Interface mutations in a minibinder against bacterial acylphosphatase

The target is a bacterial acylphosphatase, a small enzyme that hydrolyses acyl phosphates. Its site comprises a glycine-rich loop, the start of the following helix, and neighbouring strands and loops, and it offers exposed backbone and several positive charges.

Target sequence: MQRVKLTVHGRVQGVGYRYHTQQQAQQLGLVGYVQNQSDGTVEIVAEGDAAAIQQLLSWTQQGPPAARVERVESEALAAGQPFSAFEISK

Starting binder, 87 residues: SEKAKAIFKEIKEKDLSDEEIKEKVELLKEIVVELSKSEKFDEAFEEFLKDYVEMIEAANLSREKFNVLDDATDEFYKLYDELKAQQ

Modelled complex:
Amino acid sequence: MQRVKLTVHGRVQGVGYRYHTQQQAQQLGLVGYVQNQSDGTVEIVAEGDAAAIQQLLSWTQQGPPAARVERVESEALAAGQPFSAFEISK
Amino acid sequence: SEKAKAIFKEIKEKDLSDEEIKEKVELLKEIVVELSKSEKFDEAFEEFLKDYVEMIEAANLSREKFNVLDDATDEFYKLYDELKAQQ
């Protein structure tokens, strides 16, 4: 079990990124959240199997069709409060 | 749809209040329901979303109004999935 924080840069807000991230994470069996940041980035916290997290990271490089992803930063997180689902956080 | 395009034009060209923008979002959800009755719902919804996203970019809105419209993209996709599951 791993927990990571991804920070997505680019034209990534206003394009349905959060909803598609939730769908991808749920299909991969991941828990956590996705949230728009005031600086224009999208923050993703995901917890689960390492292979599933790697697949999510790969998807985030592309995002939904309307997105233009410039880069994705990844940071390992220590264990924290448990997640029960993957949710969009506003 | 022509109804959706008229709404997109109002959002782009008029200085709508936050409440008025939320009202427009509700009308757009009704339009998505109407599109679900089409034989080509998937194609119609894809075009609706494309036009909606282009409207958000073109409107150059305040952060607060942008957030309302961006939250609505999640709602439109959720509504689409729900309507597809009923078919």
């Amino acid at each position: 079990m791993q927990r990571v924080k991804l920070t997505v840069h680019g034209r990534v807000q206003g394009v349905g990124y959060r909803y598609h991230t939730q769908q991808q994470a749920q299909q991969l069996g991941l828990v956590g959240y996705v949230q728009n940041q005031s600086d224009g980035t999208v923050e993703i916290v995901a917890e689960g199997d390492a292979a599933a997290i790697q697949q999510l990271l790969s998807w985030t490089q592309q995002g939904p069709p309307a997105a233009r992803v410039e880069r994705v930063e990844s940071e390992a997180l220590a264990a924290g409060q448990p997640f029960s689902a993957f949710e969009i956080s506003k | 749809s022509e109804k959706a395009k008229a709404i997109f034009k109002e959002i782009k060209e008029k200085d709508l209040s936050d409440e008025e923008i939320k009202e427009k979002v509700e009308l757009l959800k009704e339009i998505v329901v109407e599109l679900s009755k089409s034989e080509k719902f998937d194609e119609a919804f894809e075009e609706f979303l494309k036009d909606y996203v282009e409207m958000i970019e073109a409107a150059n809105l305040s952060r607060e109004k942008f957030n309302v419209l961006d939250d609505a993209t999640d709602e439109f996709y959720k509504l689409y999935d729900e309507l597809k599951a009923q078919q």

All structures here are computed, and every outcome is a prediction of interface quality that no experiment has checked.

The starting binder relies mostly on helix 4. Phe66 lies against target Gln13 and Gly14, while Asp70, Asp71 and Asp74 form salt bridges with target Arg18, and Tyr77 and Asp81 meet target Tyr19. From helix 3, Val53 touches target Val15 and Glu57 pairs with target Arg11. Each round mutates the working design, meaning the best so far. Residues belong to the binder unless marked as the target's.

1. With p.Val53Leu and p.Arg63Met, the variant underperforms the start in silico. Val53 rests against target Val15, whereas the longer leucine only brushes target Gly14 and Ala66. In helix 4, methionine gives up the light touch of Arg63 on target Ser38. Either loss could matter, and neither mutation is kept.

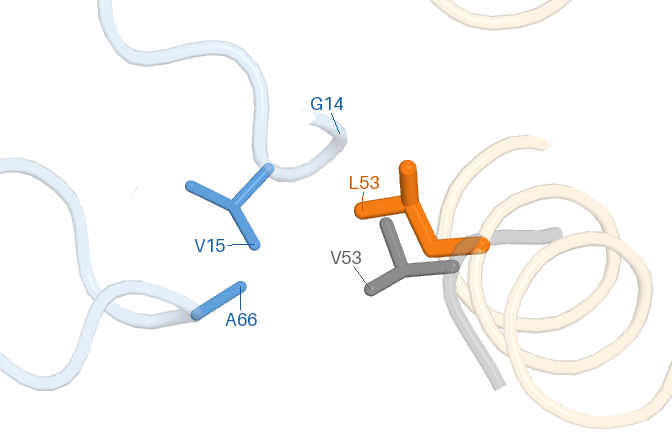
The site of p.Val53Leu, with the old side chain in gray, the new in orange, and target Gly14, Val15 and Ala66 in blue. Here and below, any dashes link polar atoms that lie close in one sampled model; the text goes by what most predictions agree on, which may be fewer bonds.

2. The helix 3 mutation p.Ile56Arg leaves predicted affinity about unchanged. Isoleucine grazes target Gly14, while arginine packs against it and hydrogen-bonds to its backbone. Thr73 and Tyr77 gain contacts with the target loop, but Val53 and Phe66 lose theirs, which may cancel the benefit. Ile56 stays.

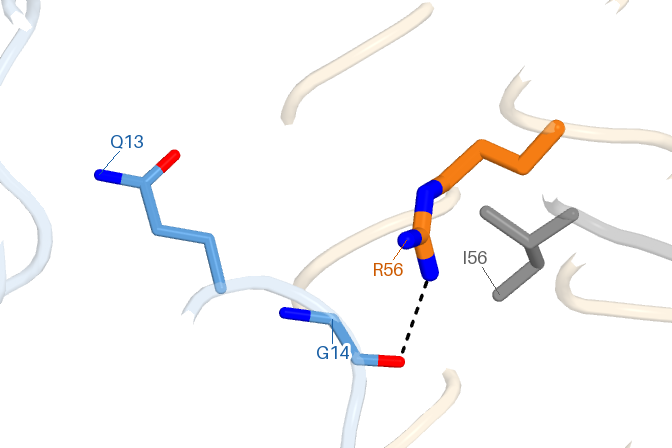
The mutation p.Ile56Arg beside target Gln13 and Gly14.

3. With p.Ile56Gln, predicted affinity increases. Glutamine also packs against target Gly14 and bonds to its backbone, and Thr73 and Tyr77 again settle onto the loop. Val53, Asp70 and Asp74 shed some contact, but Phe66 holds its place, suggesting that a compact, neutral amide fits more easily than arginine. Gln56 joins the working design.

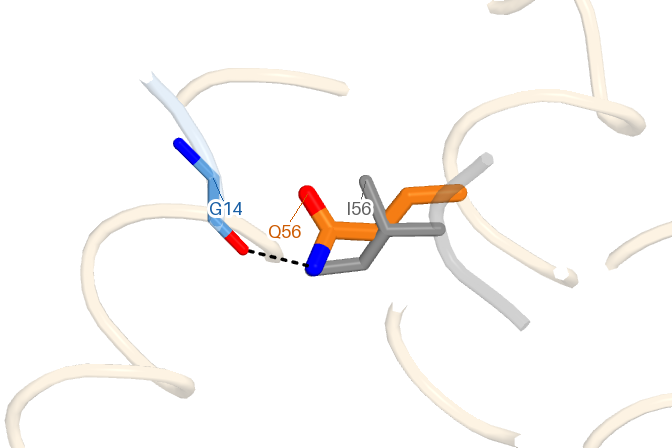
The mutation p.Ile56Gln beside target Gly14.

4. Together, p.Glu57Asp, p.Asp71Glu and p.Thr73Leu are predicted to be harmful. The shorter Asp57 no longer reaches target Arg11, and Glu71 touches target Lys90 without the former salt bridges to it and target Arg18. Leu73 shifts from target Gly14 and Val15 to Val15 and Gly16, while Gln56 loses its hydrogen bond. These polar losses probably add up, and the set is dropped.

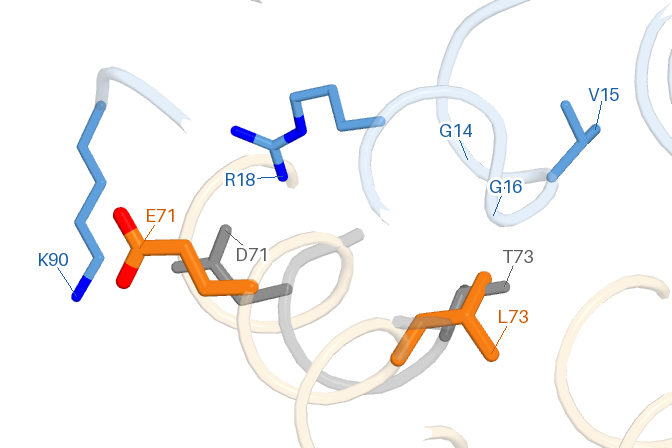
The mutations p.Thr73Leu and p.Asp71Glu with target Gly14, Val15, Gly16, Arg18 and Lys90.

5. A variant carrying p.Tyr52Asn and p.Tyr77Leu outperforms the working design in silico. Position 52, in helix 3, has no lasting target contact either way. Leu77 still covers target Tyr19 and His20 but leaves Gly16. Val53 and Glu57 gain packing and the Asp70 backbone bonds to target Arg18 again, although Gln56 releases target Gly14. Credit cannot be divided, and both mutations carry forward.

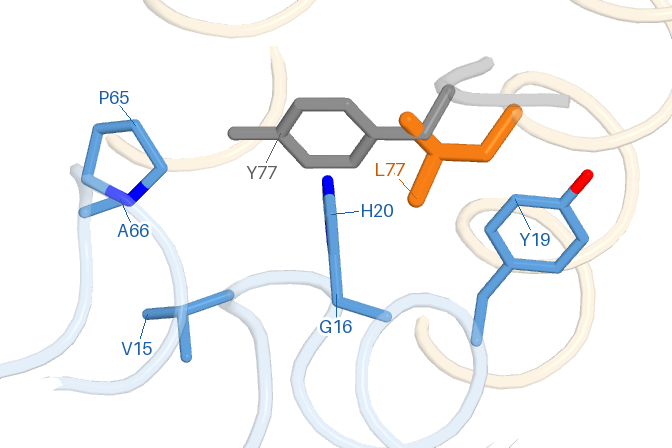
The mutation p.Tyr77Leu near target Gly16, Tyr19 and His20.

6. After p.Phe66Leu and p.Asp71Gln, predicted affinity decreases sharply. The pair removes an aromatic ring from target Gln13 and Gly14 and a negative charge from beside target Arg18. The complex cannot be modelled reliably, so the new contacts are unknown. Both are discarded.

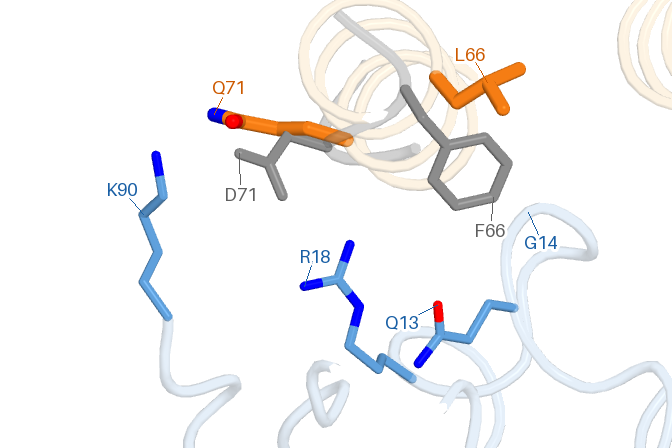
The mutations p.Asp71Gln and p.Phe66Leu with target Gln13, Gly14, Arg18 and Lys90.

7. On its own, p.Asp74Trp is predicted to be severely damaging. Asp74 forms a salt bridge with target Arg18 and a hydrogen bond with the backbone of target Tyr19. A small carboxylate suits the start of a helix, and a bulky indole presumably cannot replace it. No dependable binding arrangement emerges, and Asp74 stays.

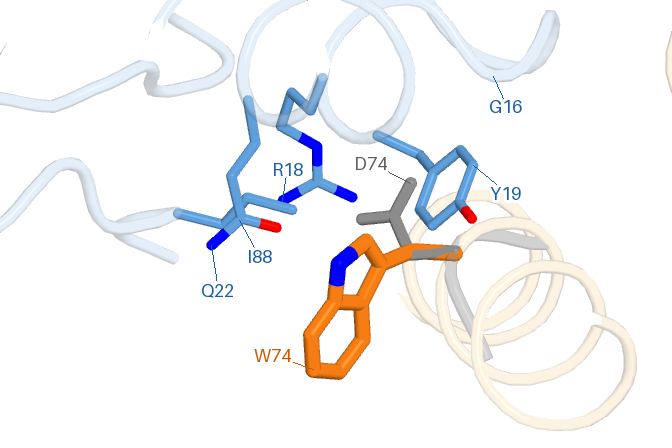
The mutation p.Asp74Trp among target Arg18, Tyr19 and Ile88.

8. The combination of p.Asp71Met, p.Lys78Gly and p.Asp81Asn greatly underperforms in silico. It removes the Asp71 salt bridge to target Arg18 and alters two neighbours of target Tyr19, and glycine may also loosen helix 4. The binder's placement becomes uncertain, leaving the cause unresolved. None is retained.

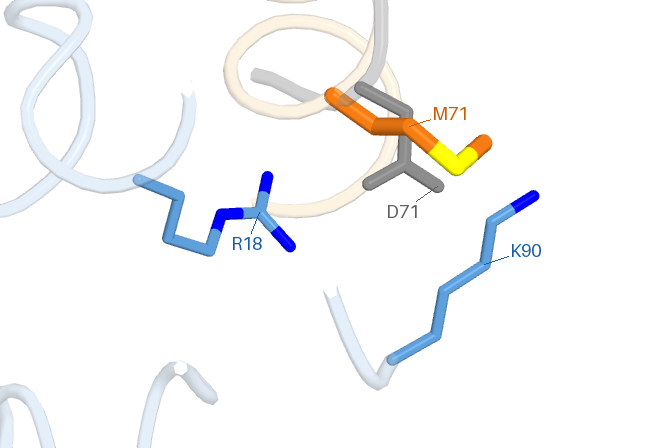
The mutation p.Asp71Met beside target Arg18 and Lys90.

9. With p.Leu77Met, predicted affinity decreases steeply. Methionine keeps the contacts with target Tyr19 and His20 and adds Gly16, so local contacts do not explain the drop. Packing lost by Val53, Glu57 and Asp71 hints at a wider shift. The working design keeps leucine.

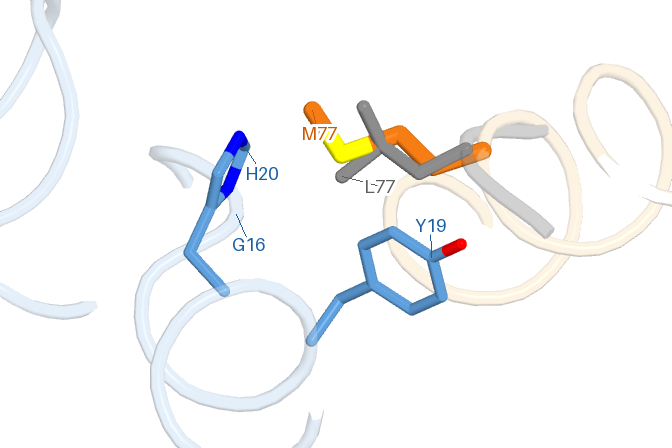
The mutation p.Leu77Met against target Gly16, Tyr19 and His20.

10. The pair p.Ile31Val and p.Leu77Tyr is predicted to be harmful. Position 31, in helix 2, makes no stable target contact. Tyrosine regains target Gly16, and Gln56 and Asp70 pack against target Gly14, but Val53 and Glu57 lose packing and the Asp70 backbone releases target Arg18. The trade appears unfavorable, and the pair is set aside.

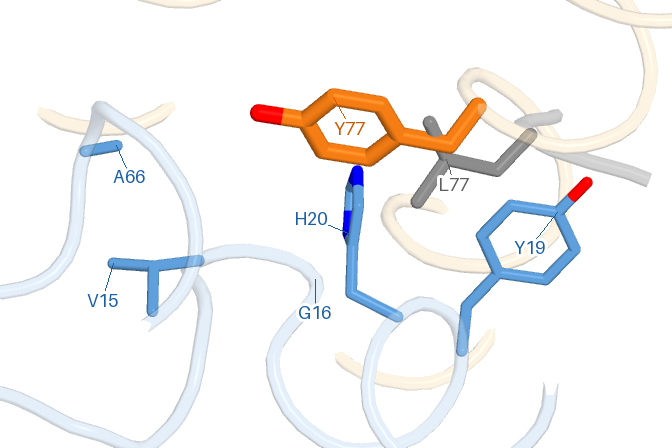
The mutation p.Leu77Tyr near target Gly16, Tyr19 and His20.

11. Combining p.Ile31Val, p.Asp70Ala and p.Leu77Tyr is predicted to be advantageous. Only Ala70 distinguishes this variant from round 10, so it accounts for the reversal. Alanine gives up the aspartate's side-chain bonds to target Gly14, Arg18 and Asn36 but keeps the bond from its own backbone to target Arg18. Gln56 and Thr73 now both bond to the backbone of target Gly14. Burying a carboxylate here may cost more in lost hydration than its bonds repay. All three mutations carry forward.

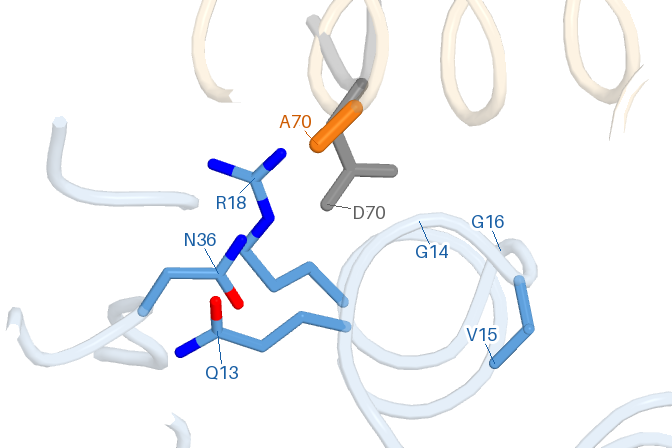
The mutation p.Asp70Ala among target Gly14, Arg18 and Asn36.

12. With p.Arg63Glu, p.Thr73Val and p.Lys78Glu, predicted affinity decreases. Arg63 now bonds to target Gln13 and the backbone of target Gln37, whereas glutamate merely skims target Ser38. Valine preserves threonine's packing but lacks the hydroxyl for bonding to target Gly14, and Glu78 still touches target Tyr19. Lost hydrogen bonds are the likely cost, and the set is dropped.

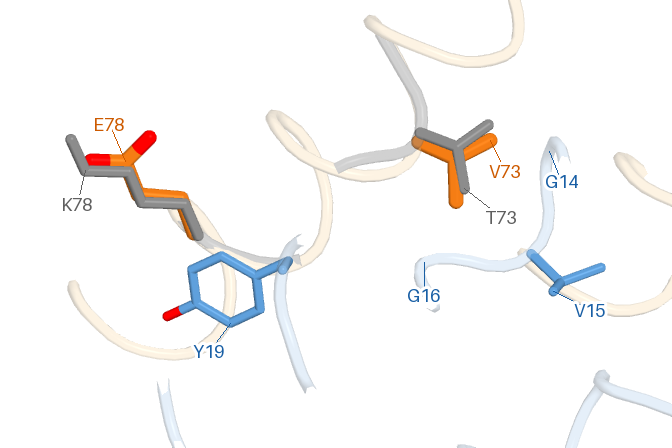
The mutations p.Thr73Val and p.Lys78Glu with target Gly14, Val15, Gly16 and Tyr19.

13. Jointly, p.Gln56Leu, p.Arg63His and p.Asp71Gln are predicted to be very damaging. Leu56 and His63 still pack against target Gly14 and Ser38, respectively, but lose their hydrogen bonds. Gln71 trades salt bridges with target Arg18 and Lys90 for a hydrogen bond to the arginine. Packing seems a poor substitute for polar pairing, and none is kept.

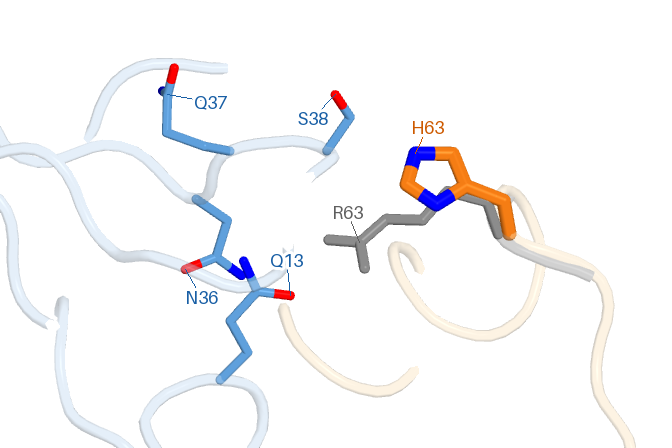
The mutation p.Arg63His near target Gln13, Asn36, Gln37 and Ser38.

14. Introducing p.Glu47Gln and p.Ala70Ser is predicted to be harmless, with no clear gain. Position 47, in helix 3, does not engage the target. Serine bonds to target Arg18, Asn36 and the Gly14 backbone, perhaps just repaying the burial of its hydroxyl. The working design is unchanged.

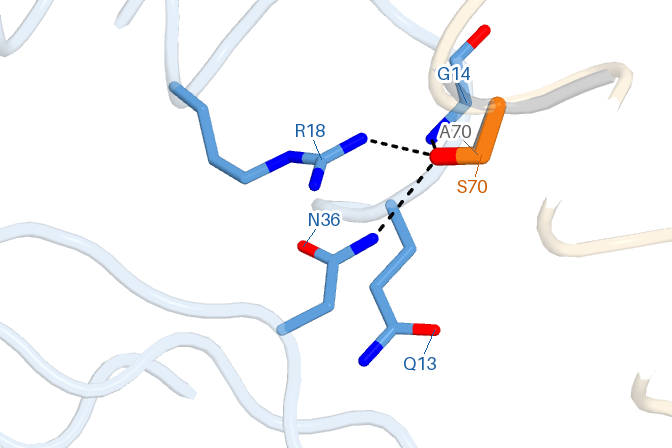
The mutation p.Ala70Ser among target Gln13, Gly14, Arg18 and Asn36.

15. After p.Asp15Asn, p.Asp51Glu and p.Arg63Lys, predicted affinity holds roughly level. Positions 15, in a loop, and 51, in helix 3, lie outside the interface. Lys63 loses the arginine's hydrogen bonds and only grazes target Ser38, so those bonds may be dispensable, at least while the positive charge remains. Nothing carries forward.

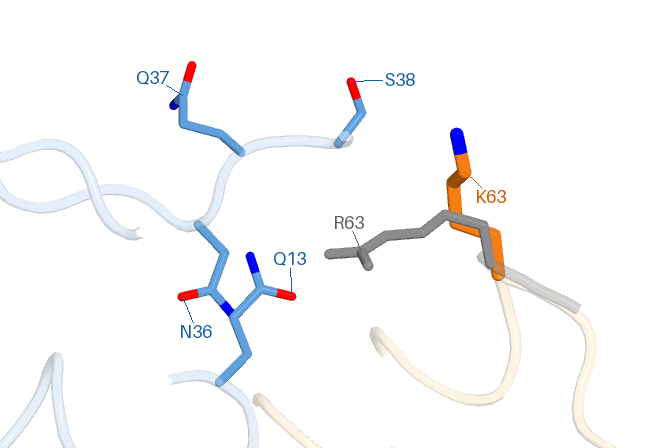
The mutation p.Arg63Lys near target Gln13, Asn36, Gln37 and Ser38.

16. The variant with p.Phe66Asn, p.Ala70Asp and p.Tyr77Phe underperforms in silico by a wide margin. Asn66 loses target Gln13, while Phe77 preserves tyrosine's contacts. Asp70 recovers its side-chain bonds, but Gln56 loses packing, and Thr73 its hydrogen bond, at target Gly14. The missing ring at 66 and the returning charge are both plausible causes. The set is discarded.

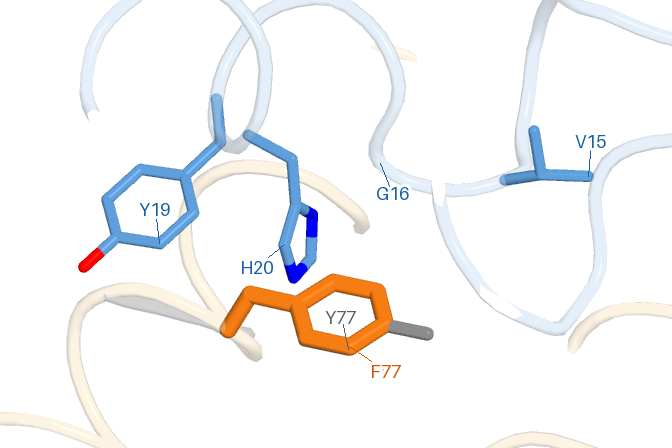
The mutation p.Tyr77Phe with target Val15, Gly16, Tyr19 and His20.

17. With p.Glu57Trp and p.Thr73Leu, predicted affinity decreases. Tryptophan lies against target Arg11 and bonds to the backbone of target Gln13, but forfeits the salt bridge. Leu73 keeps only target Val15, and Gln56 lets go of target Gly14. Gln56 also loses its bond in round 4, suggesting that leucine crowds the loop, though it is never tested alone. Neither is kept.

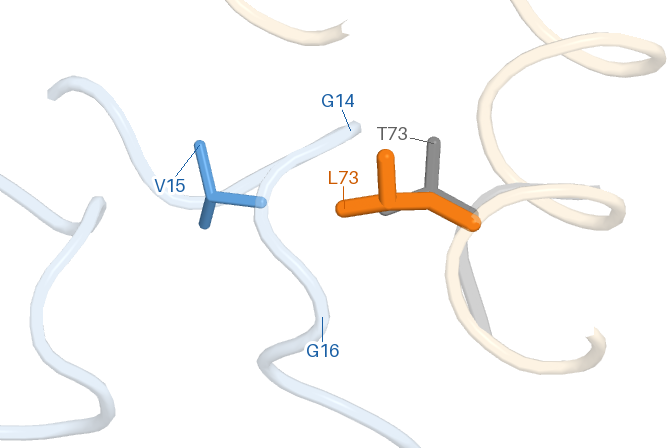
The mutation p.Thr73Leu beside target Gly14, Val15 and Gly16.

The best design overall comes from round 11 and far outperforms the start in silico. It carries p.Ile31Val, p.Tyr52Asn, p.Ile56Gln and p.Asp70Ala.

Final sequence: SEKAKAIFKEIKEKDLSDEEIKEKVELLKEVVVELSKSEKFDEAFEEFLKDNVEMQEAANLSREKFNVLADATDEFYKLYDELKAQQ

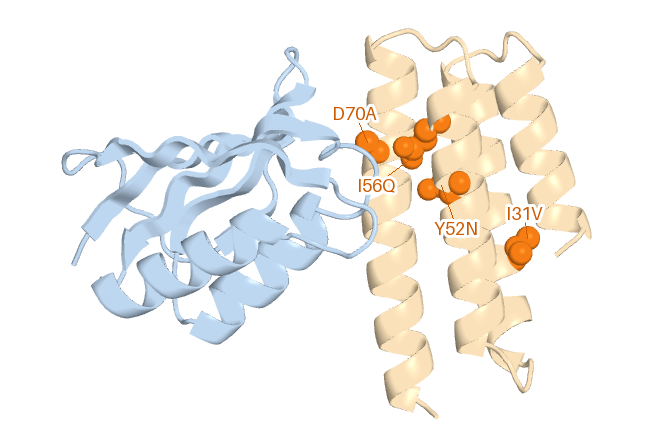
The final complex, with the target in pale blue, the binder in pale orange, and side chains that differ from the start as orange spheres.

The predictions favor compact, neutral hydrogen-bonding groups at the backbone of target Gly14, supplied by Gln56 and Thr73, with a small uncharged alanine or serine at 70. They favor Asp74 and Asp71 around target Arg18, and Glu57 opposite target Arg11. Phe66 covers target Gln13, and tyrosine or leucine at 77, depending on context, covers target Tyr19 and His20. Lys78 and Asp81 add to that patch, and position 63 accepts arginine or lysine.

The predictions disfavor tryptophan at 74, methionine at 77 and, alongside Tyr77, aspartate at 70. Less certainly, since these mutations come in groups, they disfavor replacing Asp71 or Phe66 and placing a purely hydrophobic side chain at 56 or 73.